Engineer: The target is a carboxypeptidase regulatory-like domain-containing protein from Rubinisphaera, possibly just one domain of it. The binder is a nanobody, numbered sequentially along its chain.

Target: MLWNVRGLCAVMALLWAIPGCGGGDNGPQTYQVSGLVTYAGKPVSSGRIAFLPPADAGGPSYLFELNEGRYTGEVSAGQKRVEIYGTFETGEMESDDTGEKQIPVLETLPDKYNQSSELEVTISEGNNEDVNFELE

Starting binder: QVQLQESGGGLVQAGGSLRLSCAASGSTLGDNEYTWYRQAPGKQREWVATMFFPYRIIYASSVEGRFTLSRDNAKNTVYLQMNSLKPEDTAVYYCNLLEGPIFYWGQGTQVTVSS

Predicted structure:
């Protein structure tokens, strides 16, 4: 019988491929989380997403960069508060400092998605794919 | 253009303390967000702590309770006070600034914690 190495390689590749996995020294077990953040249908191209413990609960916080709205990282299981910081394109254009190019006008996300956020998510044990935030 | 200058790294014994500084120049303070990352040899870059505008601070679990992030707006400077240092804290520490839509990075400062 041939050994089925595909399953073992996939597991080991997942462990090796996870960037930034260094914050587990004293923390609980973490699980892969990934998704897309949009505002008014457009990706939040530059920003950060934070996963925080519930209000009045302790526990670790997690922070990931948004890359064209996409994020990936590891988060412990359970309910998390979510805060999202970044900018979005308004759809308007302006001249750059030199006057040679048109560049998009950017604005910051409203406070209701960060400082005053009520965003929540439950992180499951196992892979959490397509954990998306469609902001308006 | 915005420039970031880290300082305060060095060699320290386990249990010791260091204070890192990140001074921003070429910027007017506004909705600035300051983050410290670190990268040990052969490892991926690791998030350490972030100060969000106006004053919300969050820490990675590996450093919470030992590291303290603060800012001096008059100097455009963020400080990372690192106490109870461990050999596992050995890394190059990078300051990162988000100003508007742009991330700015410093060149890093080496922290080495001997056992």

What is the site like?

Analyst: It is mostly a face of strands, with target R48 and E65 offering charge and L52, L63 and Y85 offering hydrophobic surface. All structures and outcomes here are computed, not measured, and may be mistaken.

Engineer: The starting binder is our parent until a variant beats it. Its F52, in CDR2, rests against target L63 and Y85. What happens to binding with F52->S?

Analyst: It probably deteriorates, and no reliable pose emerges. Serine is likely too small and polar to cover that patch.

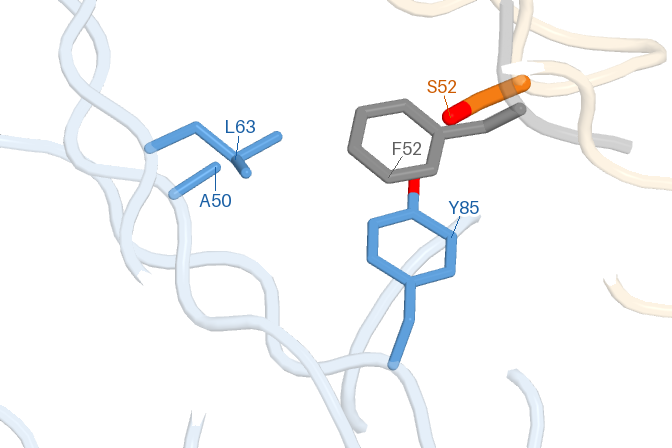
F52->S beside target A50, L63 and Y85, with the old side chain gray, the new one orange and target residues blue. Only one of the repeated predictions is pictured each time, with dashes for its possible hydrogen bonds; the discussion ignores those that don't recur across predictions.

Engineer: Binder Y59 in CDR2 only grazes target S61. I need something at least as good as the parent. Does Y59->K clear that bar?

Analyst: It is predicted to match the parent, which stays. Lysine also grazes S61, suggesting that this position contributes little.

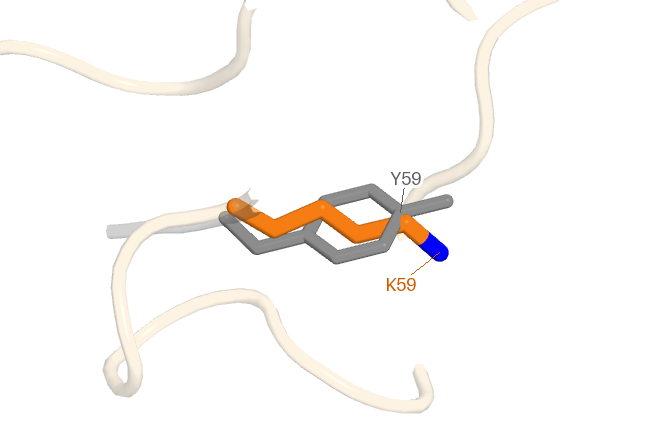
The binder around Y59->K, with no target residue close enough to draw.

Engineer: Binder G100 in CDR3 brushes target T87. Does G100->T favour or disfavour binding?

Analyst: It is predicted to disfavour binding, leaving the pose uncertain. Threonine's branching near the backbone may suit this loop poorly.

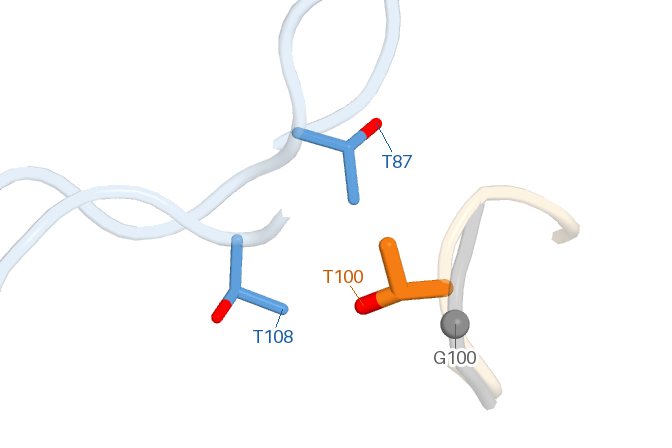
G100->T overlaid on the parent's pose, near target T87 and T108.

Engineer: In CDR2, P54 skims target Q115 and Y55 has no lasting contact. In CDR3, P101 lies against target L106 and hydrogen-bonds to S46 through its backbone. What is expected of P54->K + Y55->D + P101->A?

Analyst: Binding likely improves, making this the parent. K54 forms a salt bridge with target D111, D55 has no steady partner, and A101 keeps the S46 bond but leaves L106. Binder F52 gains packing on target R48, and binder R56 on target Q115. The new charge pair may help, but no edit is isolated.

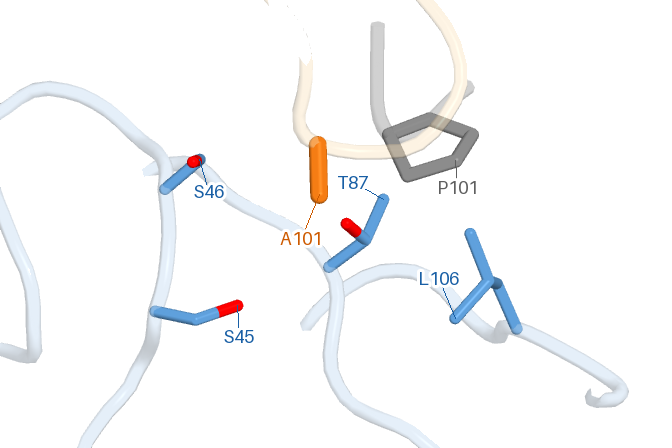
P101->A with target S45, S46, T87 and L106.

Engineer: T35 in CDR1 packs against and hydrogen-bonds to target R48. T50 in CDR2 grazes target L63, and L98 in CDR3 grazes target S46 and G47. Does T35->S + T50->P + L98->G lose affinity?

Analyst: Yes, predicted affinity drops sharply, with no dependable pose. Smaller side chains may loosen the packing and proline may distort the backbone, but the blame cannot be divided.

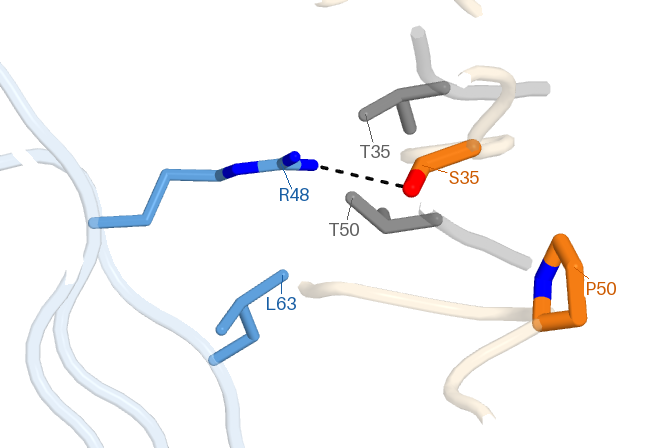
T35->S and T50->P near target R48 and L63.

Engineer: Binder F52 now contacts target R48, L63 and Y85, binder Y59 brushes target S61, and F103 in CDR3 lies against target S46, R48 and E65. What happens with F52->R + Y59->F + F103->Y?

Analyst: Binding probably deteriorates greatly, and the pose is unresolved. Arginine would put positive charge beside target R48, a plausible cause, though the other edits may contribute.

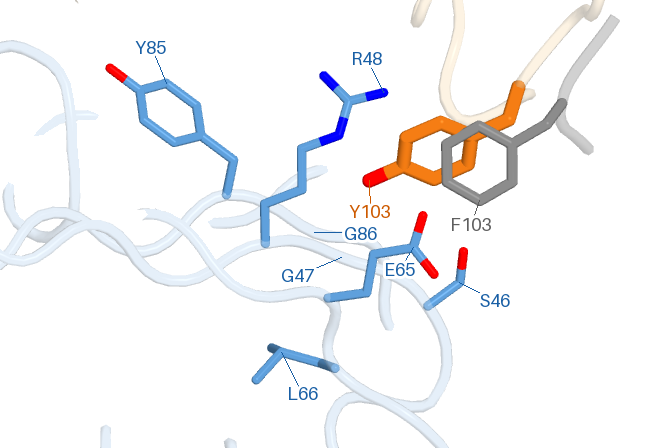
F103->Y amid target residues including S46, R48 and E65.

Engineer: I58 in CDR2 sits against target L52. Does I58->G at least equal the parent?

Analyst: No, it is predicted to fall far short, without a credible pose. Glycine removes the hydrophobic side chain and probably loosens the backbone too.

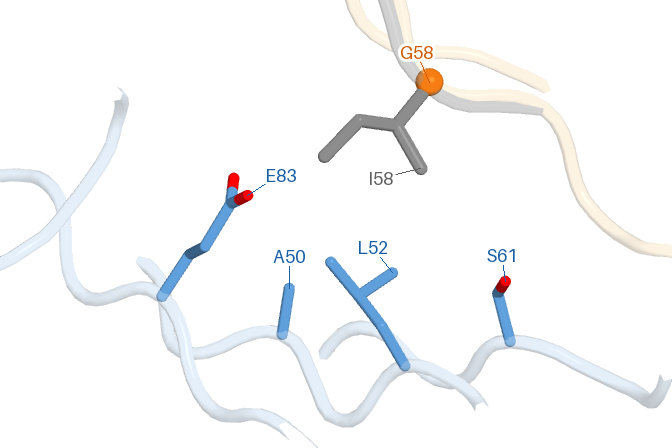
I58->G overlaid on the parent's pose, with target A50, L52, S61 and E83.

Engineer: Besides binder F52 on target R48, L63 and Y85, CDR3 has N96 hydrogen-bonded to R48 and the A101 backbone bonded to target S46. Does F52->P + N96->D + A101->V help or hurt?

Analyst: It hurts badly in the prediction, and no convincing pose appears. Aspartate could in principle pair with R48, but any benefit is hidden. Losing the F52 ring is one suspect among the three edits.

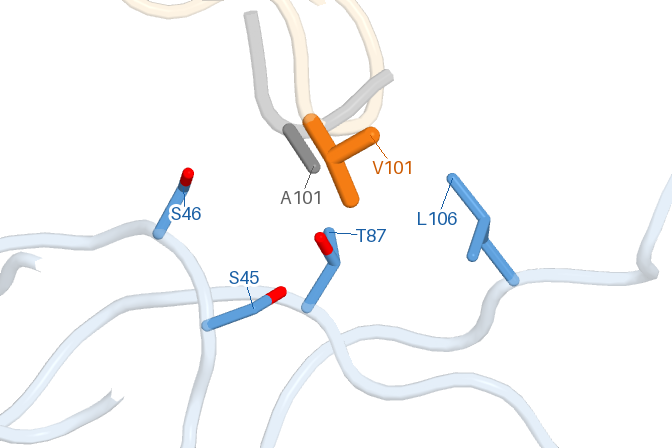
A101->V overlaid on the parent's pose, near target S45, S46, T87 and L106.

Engineer: E33 in CDR1 packs against target R48 and forms a salt bridge with it. What is the expected outcome of E33->D?

Analyst: Likely an improvement, and it becomes the parent. D33 keeps both interactions. Binder L98 settles against target S46, while binder T35 and R56 lose packing on target R48 and Q115, respectively. The shorter acid may hold the salt bridge with less flexibility, though the contacts do not establish that.

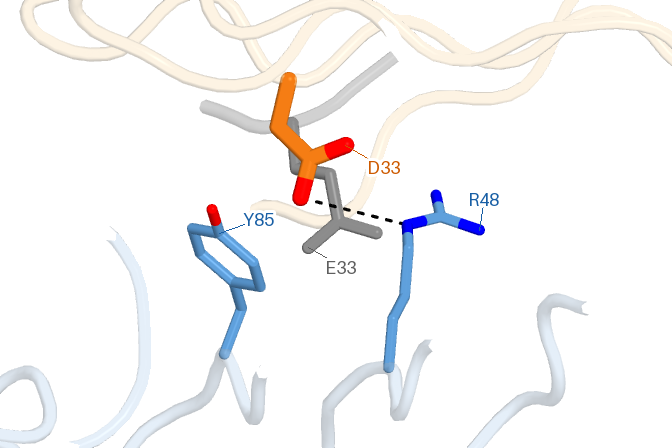
E33->D beside target R48 and Y85.

Engineer: Y34 in CDR1 has no stable contact. F53 in CDR2 rests on target Y85, its backbone hydrogen-bonded to target Q115, and binder L98 covers target S46 and G47. Does Y34->F + F53->P + L98->F cost affinity?

Analyst: Yes, predicted affinity falls. F34 still has no partner, P53 keeps Y85 but loses the Q115 bond, and F98 additionally reaches target G86. Binder T50 no longer packs on target L63. Touching more surface at one spot need not improve the overall fit.

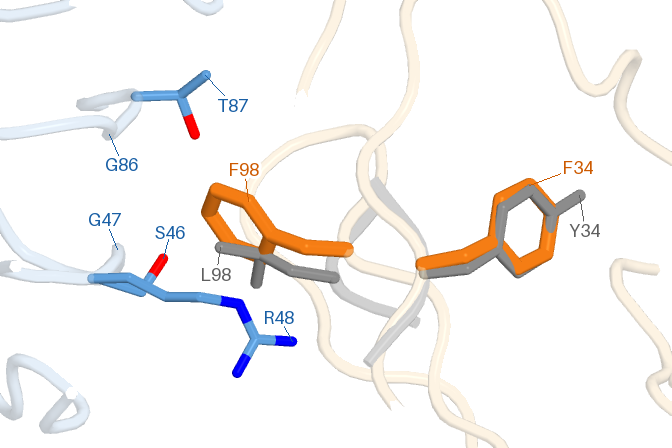
L98->F and Y34->F with target S46, G47, R48, G86 and T87.

Engineer: With binder F53 making those same Y85 and Q115 contacts, what happens with F53->P alone?

Analyst: Binding probably stays level, and the parent is kept. Proline only skims both target residues. This suggests the previous loss involves Y34->F, L98->F or the combination.

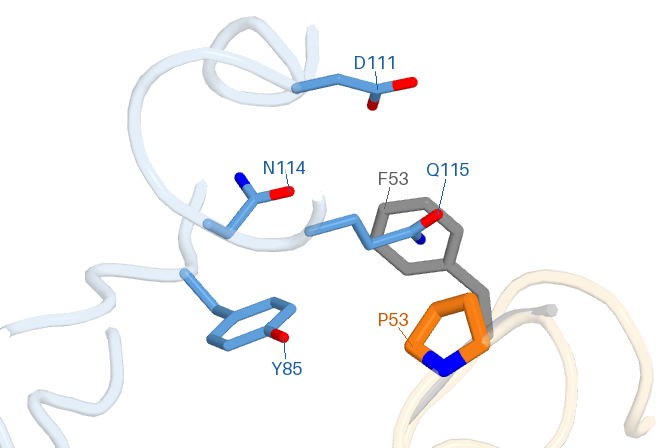
F53->P near target Y85, D111, N114 and Q115.

Engineer: Binder L98 lies over target S46 and G47. Does L98->Q hold up against the parent?

Analyst: No, predicted binding is far weaker, with no trustworthy pose. Glutamine is similar in size but polar, so this spot seems to prefer a nonpolar side chain.

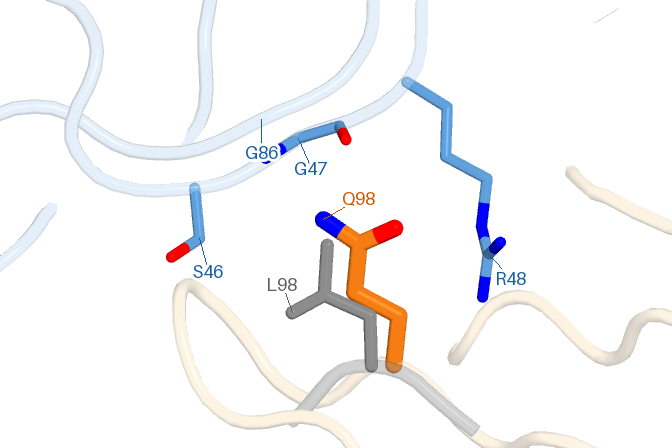
L98->Q overlaid on the parent's pose, beside target S46, G47, R48 and G86.

Engineer: Binder F53 meets target Y85 and Q115, binder I58 meets target L52, and L97 in CDR3 brushes target R48. Does F53->L + I58->P + L97->G favour binding?

Analyst: It is predicted to disfavour binding strongly, and the pose is unsettled. Losing I58 fits the earlier glycine result, but the other edits could also matter.

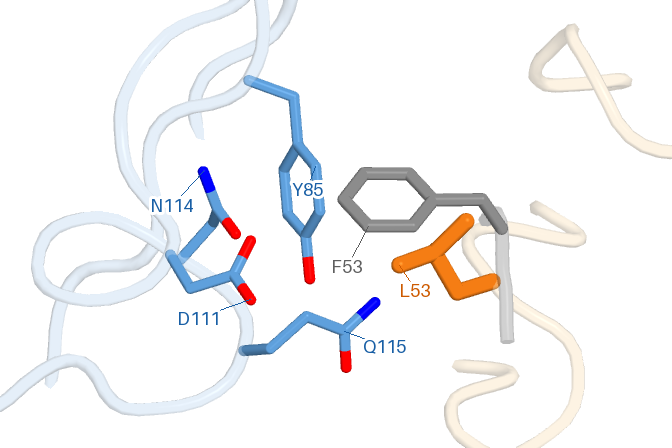
F53->L overlaid on the parent's pose, near target Y85, D111, N114 and Q115.

Engineer: Binder G100 now just skims target L106. What should I expect from G100->R?

Analyst: Likely better binding, so this becomes the parent. Arginine forms a salt bridge with target E94. The position evidently need not be glycine: a long, positive side chain can reach an acid that threonine presumably cannot.

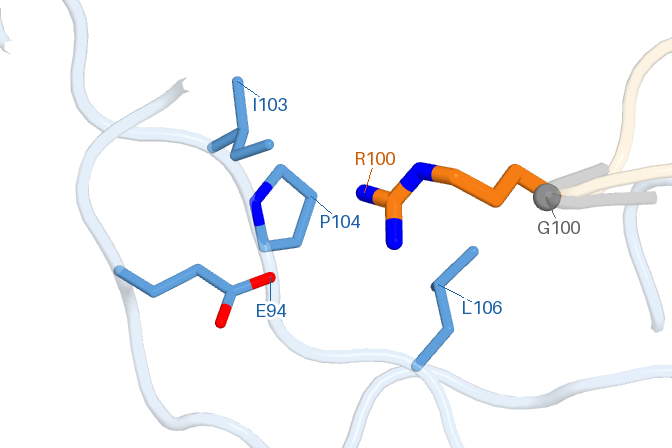
G100->R with target E94, I103, P104 and L106.

Engineer: In this parent, binder F53 packs on both target Y85 and Q115 and keeps its backbone bond to Q115. Does F53->P lose affinity here?

Analyst: Yes, a loss is predicted. Proline retains Y85 and the hydrogen bond but gives up packing on Q115. That small difference is an uncertain explanation, yet the result suggests that an edit tolerated in one parent can be costly in another.

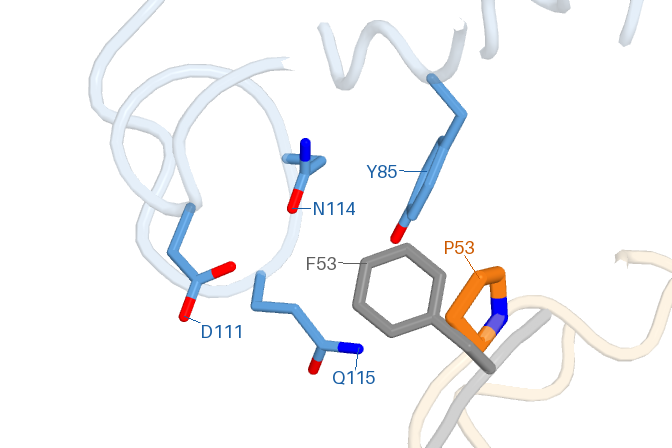
F53->P in the R100 background, with target Y85, D111, N114 and Q115.

Engineer: L29 in CDR1 makes no persistent target contact. What happens with L29->T?

Analyst: Binding probably stays level, so the parent stands. Threonine makes no steady contact either. Binder F53 loses its packing on target Q115 without apparent cost, so that contact alone is unlikely to be decisive.

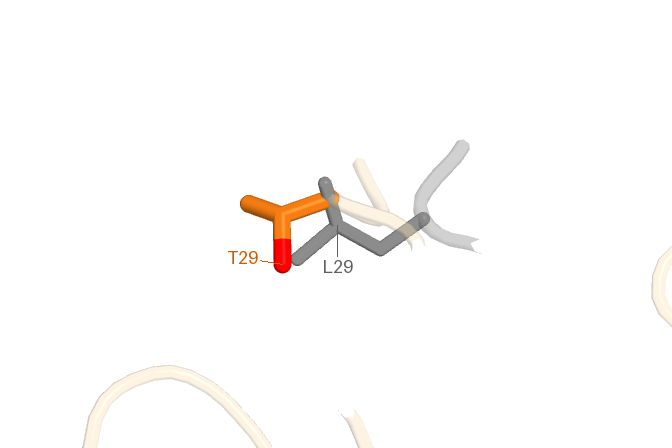
The binder around L29->T, with no target residue within drawing range.

Engineer: Which design comes out best overall?

Analyst: The one carrying E33->D + P54->K + Y55->D + G100->R + P101->A. It has a confidently modelled interface and is predicted to bind far better than the start.

Final binder: QVQLQESGGGLVQAGGSLRLSCAASGSTLGDNDYTWYRQAPGKQREWVATMFFKDRIIYASSVEGRFTLSRDNAKNTVYLQMNSLKPEDTAVYYCNLLERAIFYWGQGTQVTVSS

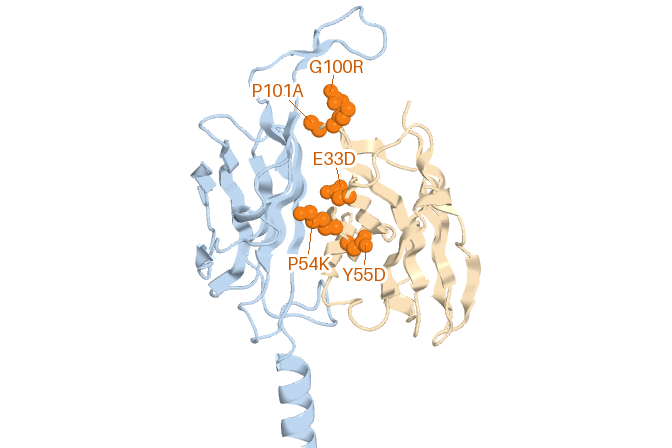
The final complex, with the target pale blue, the binder pale orange and side chains that differ from the start as orange spheres.

Engineer: What does this target want from a binder?

Analyst: The predictions favour surrounding target R48 with an acid at binder position 33, preferably aspartate, and hydrogen bonds from T35, Y37 and N96. They favour hydrophobic packing from binder F52 on target L63 and Y85, I58 on L52, and L98 on S46 and G47. Binder W47 and F103 add aromatic contacts, though neither is varied alone.

Positive binder side chains meet the target's acids: R45 with E65, K54 with D111, R56 with E83, and R100 with E94. Only the last is supported by a single edit.

Binder positions 29 and 59 look tolerant. The predictions argue against serine at 52, glycine at 58, glutamine at 98, threonine at 100 and, once R100 is present, proline at 53.